Mutating a nanobody against a Methylovulum DUF3718 protein

The target was the DUF3718 domain-containing protein from Methylovulum.

Target sequence: MNTAKTLLSLFALSIATGSSHAAPPALTTASFIKHELSFEQCQQSTKEIMGKMNLEIEDHGNGTIGGFGEQSVAVVNCHRLDDATYVQIAVSSQKQEAAETIMHYLTSYLRSHAGNQGTNPPGSAIKPGYPQ

Starting nanobody, numbered sequentially along its chain: EVQLVESGGGVVQPGGSLRLSCAASGFDFSYRIMYWYRQAAGIERELIASIRVNGGTNYADSVKGRFTISRDNSENTMYLQMNSLRAEDTGLYYCVKPSFRLVNGVYTRRFDHWGQGTLVTVSS

Computed backbone of the complex, before any changes:
Amino acid sequence: MNTAKTLLSLFALSIATGSSHAAPPALTTASFIKHELSFEQCQQSTKEIMGKMNLEIEDHGNGTIGGFGEQSVAVVNCHRLDDATYVQIAVSSQKQEAAETIMHYLTSYLRSHAGNQGTNPPGSAIKPGYPQ
Amino acid sequence: EVQLVESGGGVVQPGGSLRLSCAASGFDFSYRIMYWYRQAAGIERELIASIRVNGGTNYADSVKGRFTISRDNSENTMYLQMNSLRAEDTGLYYCVKPSFRLVNGVYTRRFDHWGQGTLVTVSS
Repeated sequence: MNTAKTLLSLFALSIATGSSHAAPPALTTASFIKHELSFEQCQQSTKEIMGKMNLEIEDHGNGTIGGFGEQSVAVVNCHRLDDATYVQIAVSSQKQEAAETIMHYLTSYLRSHAGNQGTNPPGSAIKPGYPQ
Repeated sequence: EVQLVESGGGVVQPGGSLRLSCAASGFDFSYRIMYWYRQAAGIERELIASIRVNGGTNYADSVKGRFTISRDNSENTMYLQMNSLRAEDTGLYYCVKPSFRLVNGVYTRRFDHWGQGTLVTVSS
């Protein structure tokens, strides 16, 4: 009687191979107003940083720009205001770390823009092995 | 206006080589994934190779090891080097630019922009 129970306990332990079930996709959002960033600069800078992240870029017009990776999607909306640009960003990914990293690069690049045209862009330390 | 113009097709013997070119204009070529498709007579179009923005590549199993896709962003041109050609490689070869459309809050990839194709014939 006790021997059969011991064998069943060992068998139950061997069943604990949990699959990494698909978690819901991560979603991150940000928005801000930037006076030093024109509407045109917002669009161009967005495409620059998406290119550095090796995202496929779709310019939808009217200030909306999509960036596409293997498991991630980013959207940046640049909105013209009278004296500023309103920036909205959404990033979704099957990998939470990728969503957070893409958002960090997008916000850091766009918020660090000083409004200087024709000068060197801010140095972005984008590491090899970008999140996709 | 998006334009894609393929060239370099022709007649070649089995085991031979050809190099196809796709000249692109009307969009930011360096920001786009690009594709080669082929179509043999009476068959659906087949994706054979893709090249990402960073130069990363993917190939159909039927061409892996024989075909090499490449791009020159300074000339807005994509290439397909085809080696060790076989009779089953005969067909019309297209370069393709995808688009992403946002419809009712859903992104949909569309294959809206195709070149006219360049004919490859592998026969003795």

None of these binders was made or assayed; all structures and effects on binding are predictions.

1. The first mutant changed Y to F at position 31, in the binder's CDR1. The tyrosine lay against target I57, and their backbones shared a hydrogen bond. Essentially no change in binding was predicted, and the starting design remained the running best. F31 kept both contacts, suggesting that the hydroxyl contributed little. Elsewhere, binder R52 gained a salt bridge to target E70.

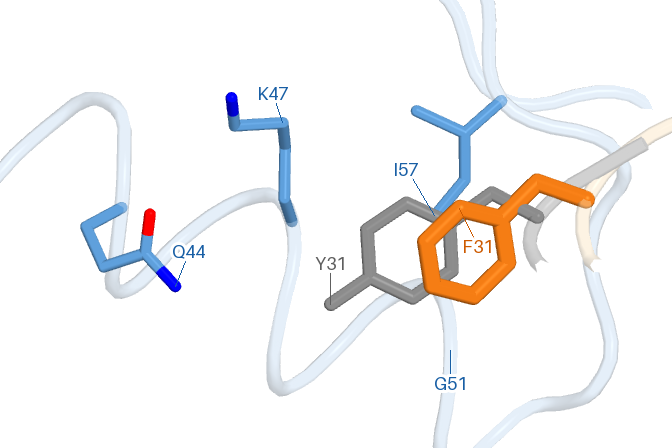
Y to F at position 31, with the old side chain in gray, the new one in orange and target Q44, K47, G51 and I57 in blue. The close-ups each come from a single predicted structure, whose polar contacts are dashed; the description keeps to bonds found in a majority of the models.

2. In CDR3, Y to M at position 107 replaced a tyrosine that hydrogen-bonded to target H60 and rested against H60, F68 and V75. Engagement with the target was predicted to be impaired, and Y107 stayed. The mutant could not be placed reliably on the target, but a flexible methionine plausibly made a poor substitute for a flat ring bearing a hydroxyl.

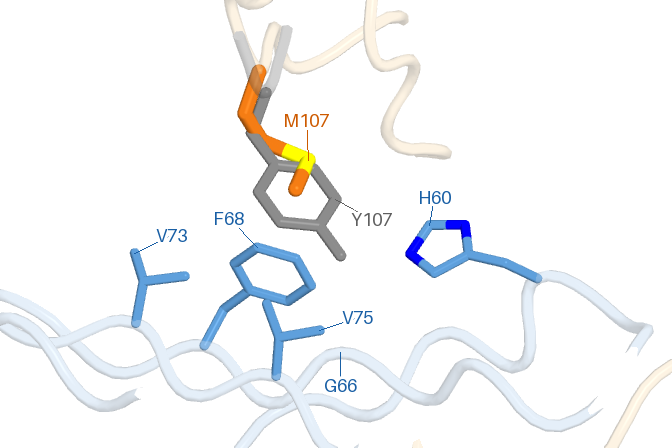
Y to M at position 107, overlaid on the earlier design's pose near target H60, F68, V73 and V75.

3. Y to R at position 31 put a positive charge in place of the ring beside target I57. The computed outcome was a loss of binding, so the tyrosine was kept. No dependable model of the complex emerged. Since phenylalanine had been tolerated, losing the aromatic ring was a possible cause.

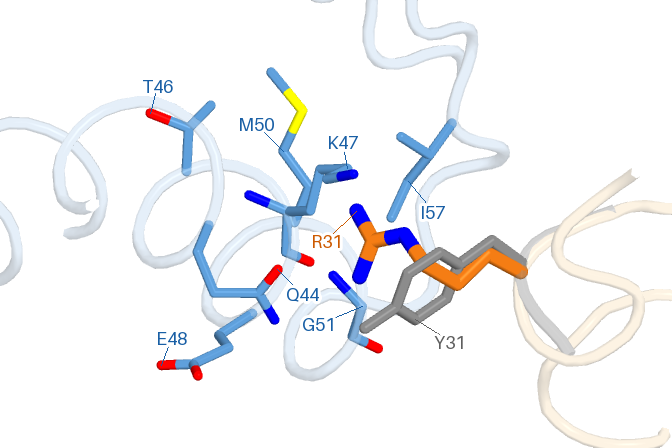
Y to R at position 31, overlaid on the earlier design's pose near target K47, E48, M50 and I57.

4. R to K at position 32 altered a CDR1 residue that leaned on target E56 and formed salt bridges with E56 and E58. The modelled result was an improvement in binding, and this mutant became the running best. K32 made the same contacts, so they did not explain the gain. The salt bridge from binder R52 to target E70 also appeared, but it had done so in the first mutant without evident benefit.

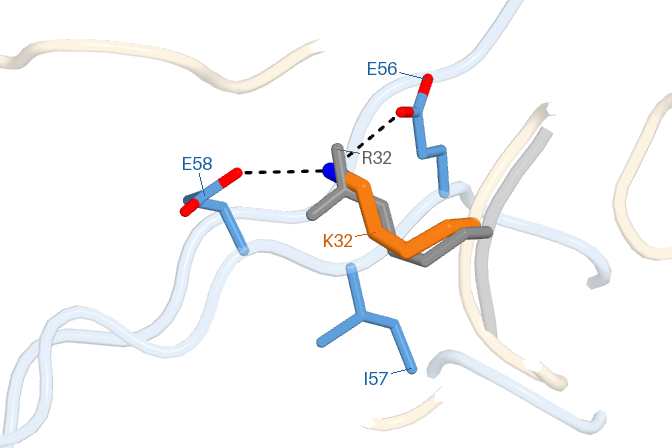
R to K at position 32, beside target E56, I57 and E58.

5. F to Y at position 100 added a hydroxyl to a CDR3 residue that touched target E56, E58 and F68 and hydrogen-bonded to E58 through its backbone. Against the running best, the predicted advantage went to the mutant, which was carried forward. Y100 preserved those contacts and added a hydrogen bond to target E56. Tyrosine probably suited this mixed surface by offering a ring for packing and a polar tip for the acidic surroundings.

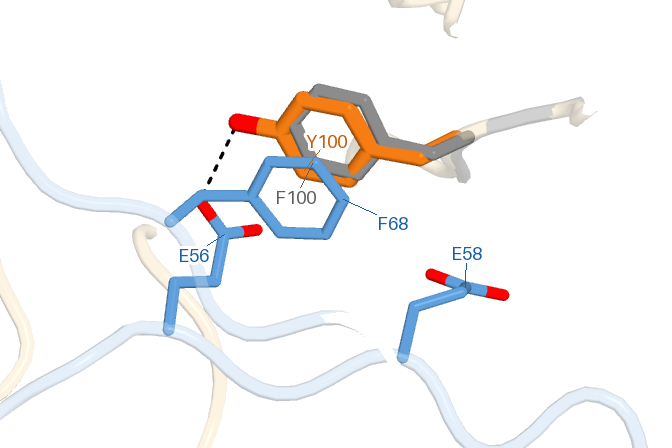
F to Y at position 100, with target E56, E58 and F68.

6. Y to F at position 107 removed the hydroxyl from a residue that hydrogen-bonded to target H60 and now contacted H60, F68, V73 and V75. The predicted change in binding was a large decrease, and the mutation was dropped. F107 touched only target F68. The hydroxyl may have tethered the ring over this largely hydrophobic patch.

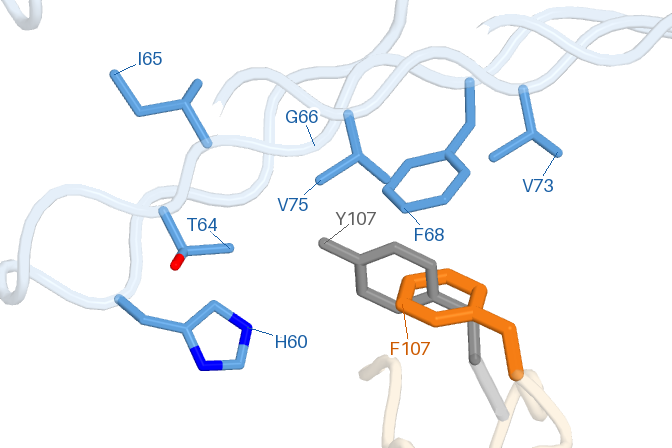
Y to F at position 107, among target residues including H60, F68, V73 and V75.

7. In CDR2, N to R at position 54 replaced an asparagine that rested against the target's own N54, a loop residue. The prediction was for weaker engagement, leaving the running best unchanged. Binder R54 still touched target N54 but found no salt bridge. The contacts gave no clear cause, though the added length and charge may have been hard to accommodate.

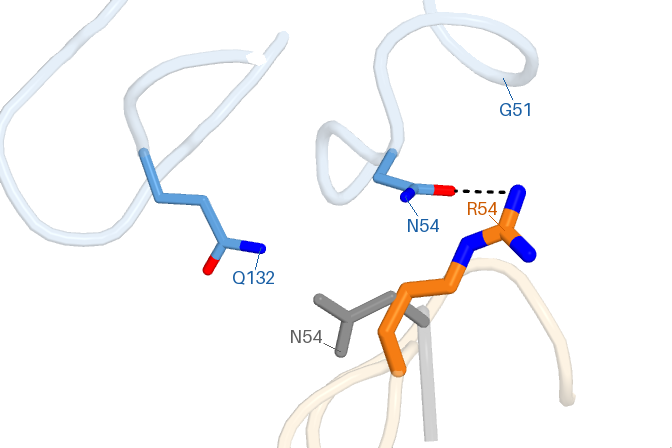
N to R at binder position 54, near target G51, N54 and Q132.

8. K to Y at position 32 exchanged the lysine bridging target E56 and E58 for a neutral ring. The outcome was a large predicted loss of binding, and K32 was retained. The mutant's position on the target was too uncertain to read contacts from. Removing a positive charge from beside two glutamates was a likely cost.

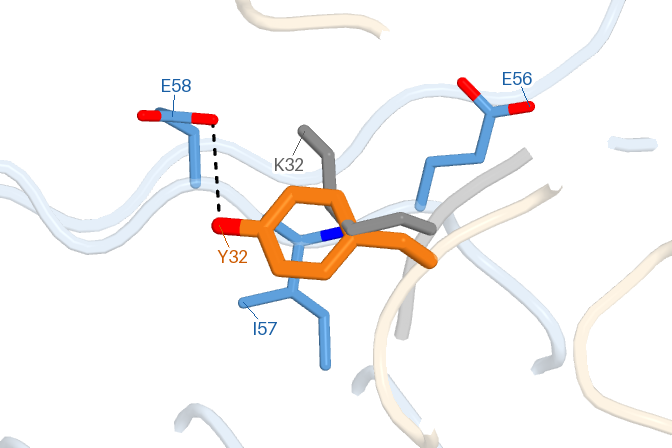
K to Y at position 32, with target E56, I57 and E58.

9. Y to L at position 100 took away the ring that lay against target E56, E58 and F68, along with its hydrogen bond to E56. The computed result was much weaker binding, so Y100 stayed. L100 kept the backbone hydrogen bond to target E58 but packed only against F68, suggesting that leucine covered too little surface. A new hydrogen bond from binder K32 to the target's I57 backbone and a salt bridge from binder R109 to target E56 did not compensate.

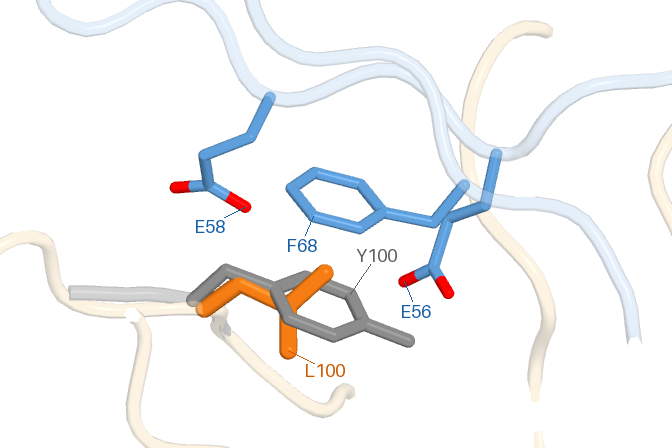
Y to L at position 100, beside target E56, E58 and F68.

10. K to V at position 32 put a short, branched hydrophobic residue where lysine had paired with target E56 and E58. In predicted binding, the running best held a wide advantage and kept its place. No trustworthy bound arrangement was found for the mutant. Valine could form neither salt bridge, which probably accounted for the drop.

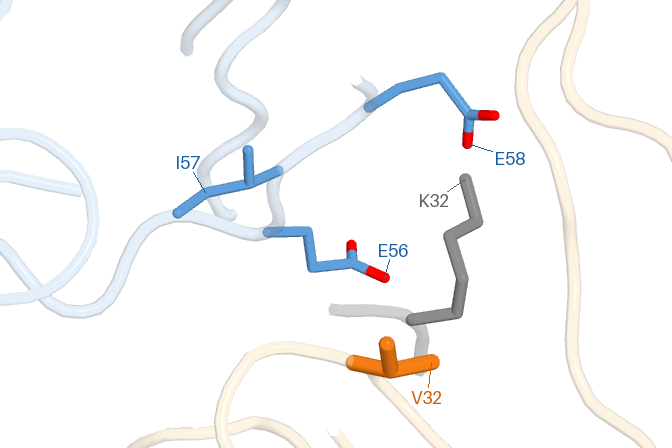
K to V at position 32, near target E56, I57 and E58.

11. K to N at position 32 replaced the same partner of target E56 and E58 with a small, neutral amide. The computed change in binding was a steep decrease, and lysine again remained. N32 only grazed target E56, although binder I33 gained a backbone hydrogen bond to that residue. Polarity alone was apparently insufficient here without reach and positive charge.

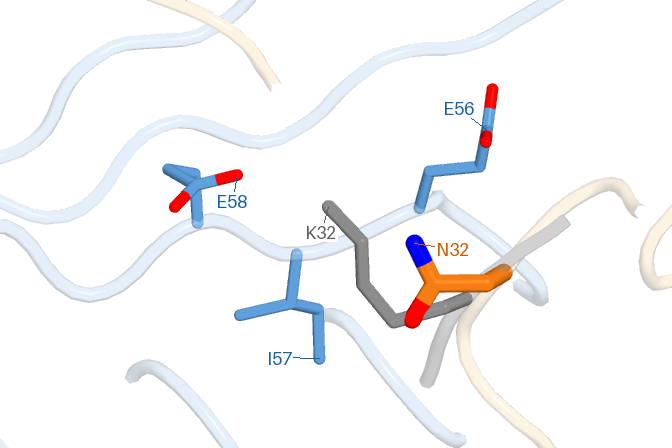
K to N at position 32, alongside target E56, I57 and E58.

12. I to S at position 33 changed a hydrophobic CDR1 residue that sat against target E56. Engagement was predicted to be enhanced, and S33 joined K32 and Y100 in the running best. Serine hydrogen-bonded to target E56 through both its backbone and its side chain, while binder Y100 lost its own hydrogen bond to that glutamate. A small hydrogen-bond donor likely suited the carboxylate better than a bulky hydrocarbon had.

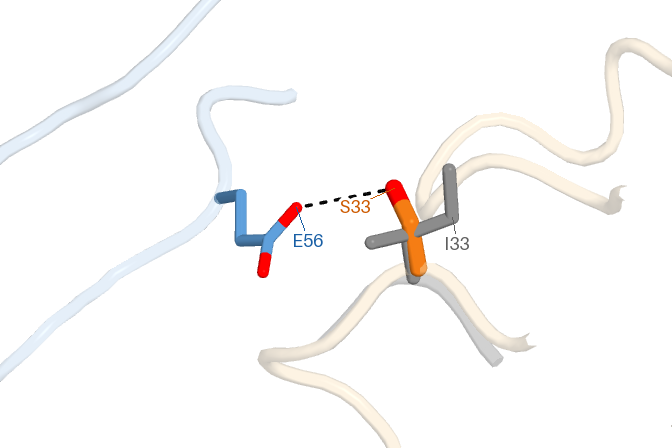
I to S at position 33, next to target E56.

13. V to R at position 53 lengthened a CDR2 side chain that nestled against target N54 and E56. The modelled outcome was a loss of binding, and valine was kept. R53 contacted target N54 and L55 and hydrogen-bonded to the L55 backbone, but it no longer touched E56. Arginine may have been too long to take valine's seat, and the nearby acid yielded no salt bridge.

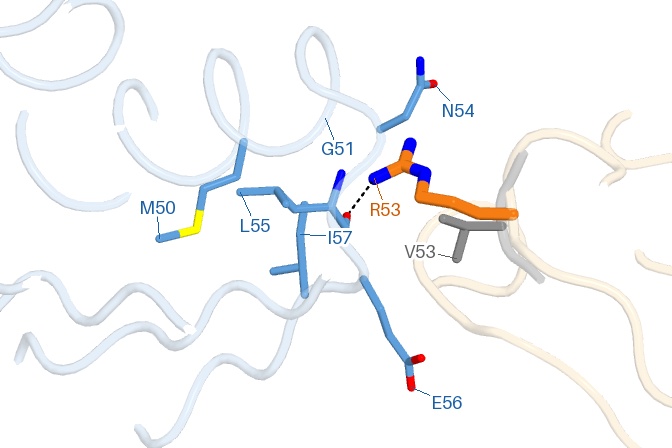
V to R at position 53, among target residues including N54, L55 and E56.

14. Y to E at position 100 introduced an acid where the ring had met target E56, E58 and F68. The expected result was reduced binding, so the running best stood. E100 retained the backbone hydrogen bond to target E58 and packed against E58 and F68, but brought its negative charge close to target E56. Repulsion and loss of the ring probably outweighed a new salt bridge between binder R109 and target E56.

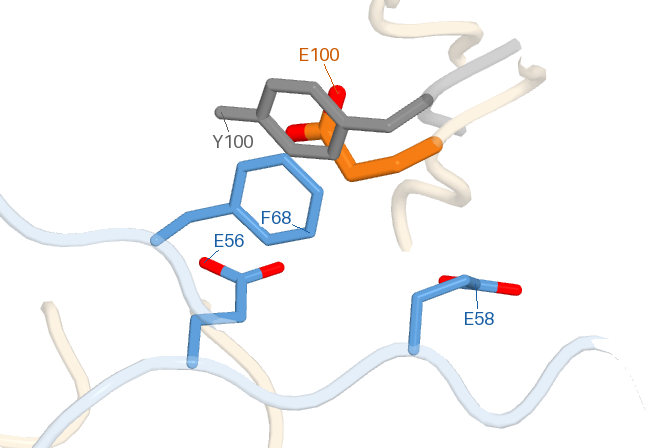
Y to E at position 100, near target E56, E58 and F68.

15. Y to N at position 31 shortened a residue that now touched target K47 as well as I57 and still shared a backbone hydrogen bond with I57. The predicted binding comparison favored the running best, which was retained. N31 kept the contacts with target I57 but lost K47. Binder K32 also gave up its salt bridge to target E56 and gained a hydrogen bond to the I57 backbone. The ring may have both supplied packing and helped to position its neighbor.

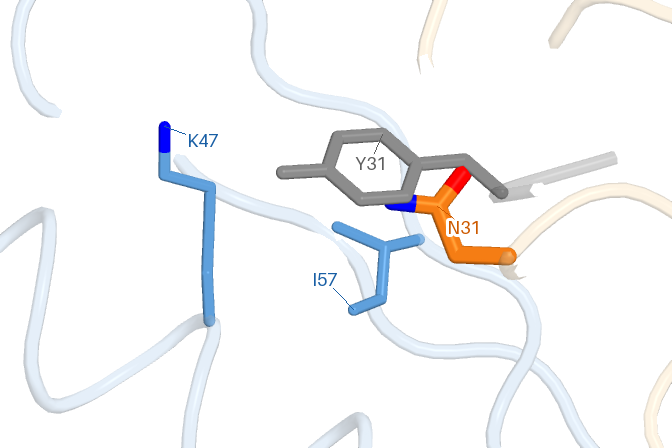
Y to N at position 31, beside target K47 and I57.

16. Y to I at position 107 substituted a branched aliphatic side chain for the tyrosine that hydrogen-bonded to target H60 and lay across H60, F68, V73 and V75. A large decrease in binding was predicted, and the mutation was set aside. The complex could not be modelled with confidence. As with methionine, hydrophobic character alone seemed unable to replace tyrosine.

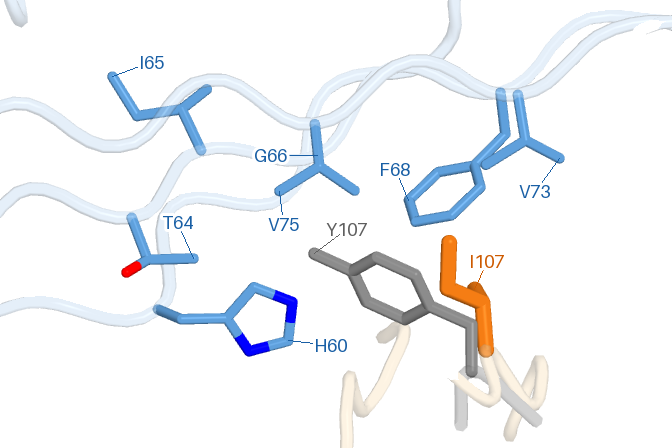
Y to I at position 107, with target residues including H60, F68, V73 and V75.

17. N to Q at position 54 added one methylene to the binder residue touching target N54. Engagement was computed to be impaired, so asparagine stayed. Q54 touched the same target residue, leaving the loss unexplained by contacts. Together with the arginine mutant, it hinted that longer side chains fitted this position less well.

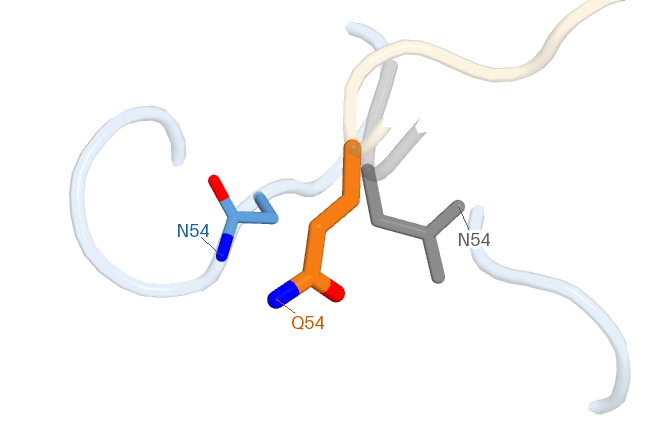
N to Q at binder position 54, next to target N54, with the old binder overlaid on the new pose.

18. Y to F at position 107 was tried again, now with S33 present, removing the hydroxyl from the ring that hydrogen-bonded to target H60 and contacted H60, F68, V73 and V75. The predicted outcome was a large loss of binding, and Y107 remained. This time F107 still touched target H60, F68 and V75, lacking only the hydrogen bond and the V73 contact. So large a loss with most of the packing intact strengthened the inference that the hydroxyl mattered.

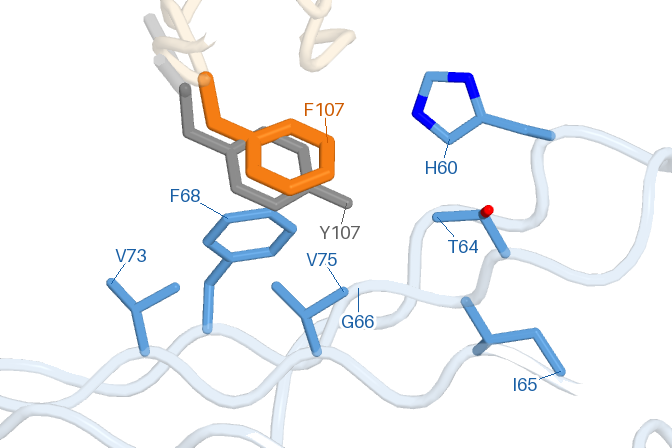
Y to F at position 107, near target residues including H60, F68, V73 and V75.

The best design overall carried R to K at position 32, I to S at position 33 and F to Y at position 100. It was predicted to bind far better than the starting design, and its interface was modelled with confidence.

Final sequence: EVQLVESGGGVVQPGGSLRLSCAASGFDFSYKSMYWYRQAAGIERELIASIRVNGGTNYADSVKGRFTISRDNSENTMYLQMNSLRAEDTGLYYCVKPSYRLVNGVYTRRFDHWGQGTLVTVSS

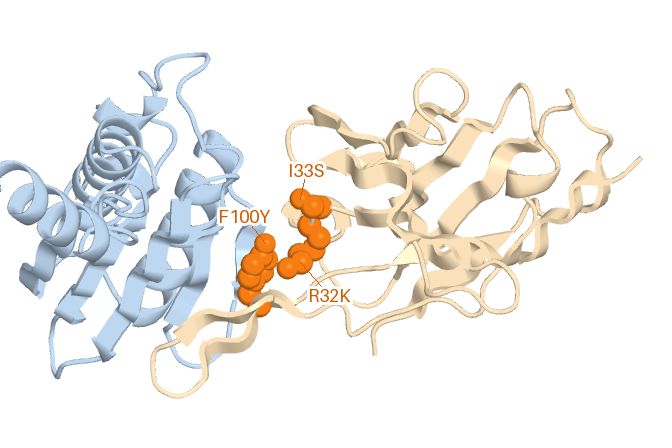
The whole final complex, with the target in pale blue, the binder in pale orange and the side chains that differ from the start as orange spheres.

The predictions favored a binder that complemented two features of this target: the acidic strand bearing E56 and E58, and the patch formed by H60, F68, V73 and V75. At the acidic strand, they favored a long, positive side chain at binder position 32, with lysine ahead of arginine, and a small hydrogen-bonding serine at 33. Binder position 100 did best with an aromatic ring spanning the glutamates and target F68, preferably tyrosine. At the patch, binder position 107 appeared to need both the ring and the hydroxyl of tyrosine.

Around these anchors, the predictions favored an aromatic residue at binder position 31, a compact valine at 53 and asparagine at 54. Binder R52 paired with target E70 but was never varied. The changes to avoid, by predicted binding, were above all a neutral residue at 32, leucine at 100 and any of the replacements tried at 107, followed by an acid at 100, loss of the ring at 31 and longer side chains at 53 or 54. Although the site was acidic, introducing arginine at 31, 53 or 54 lowered predicted binding, so positive charge seemed useful only where it could reach a carboxylate.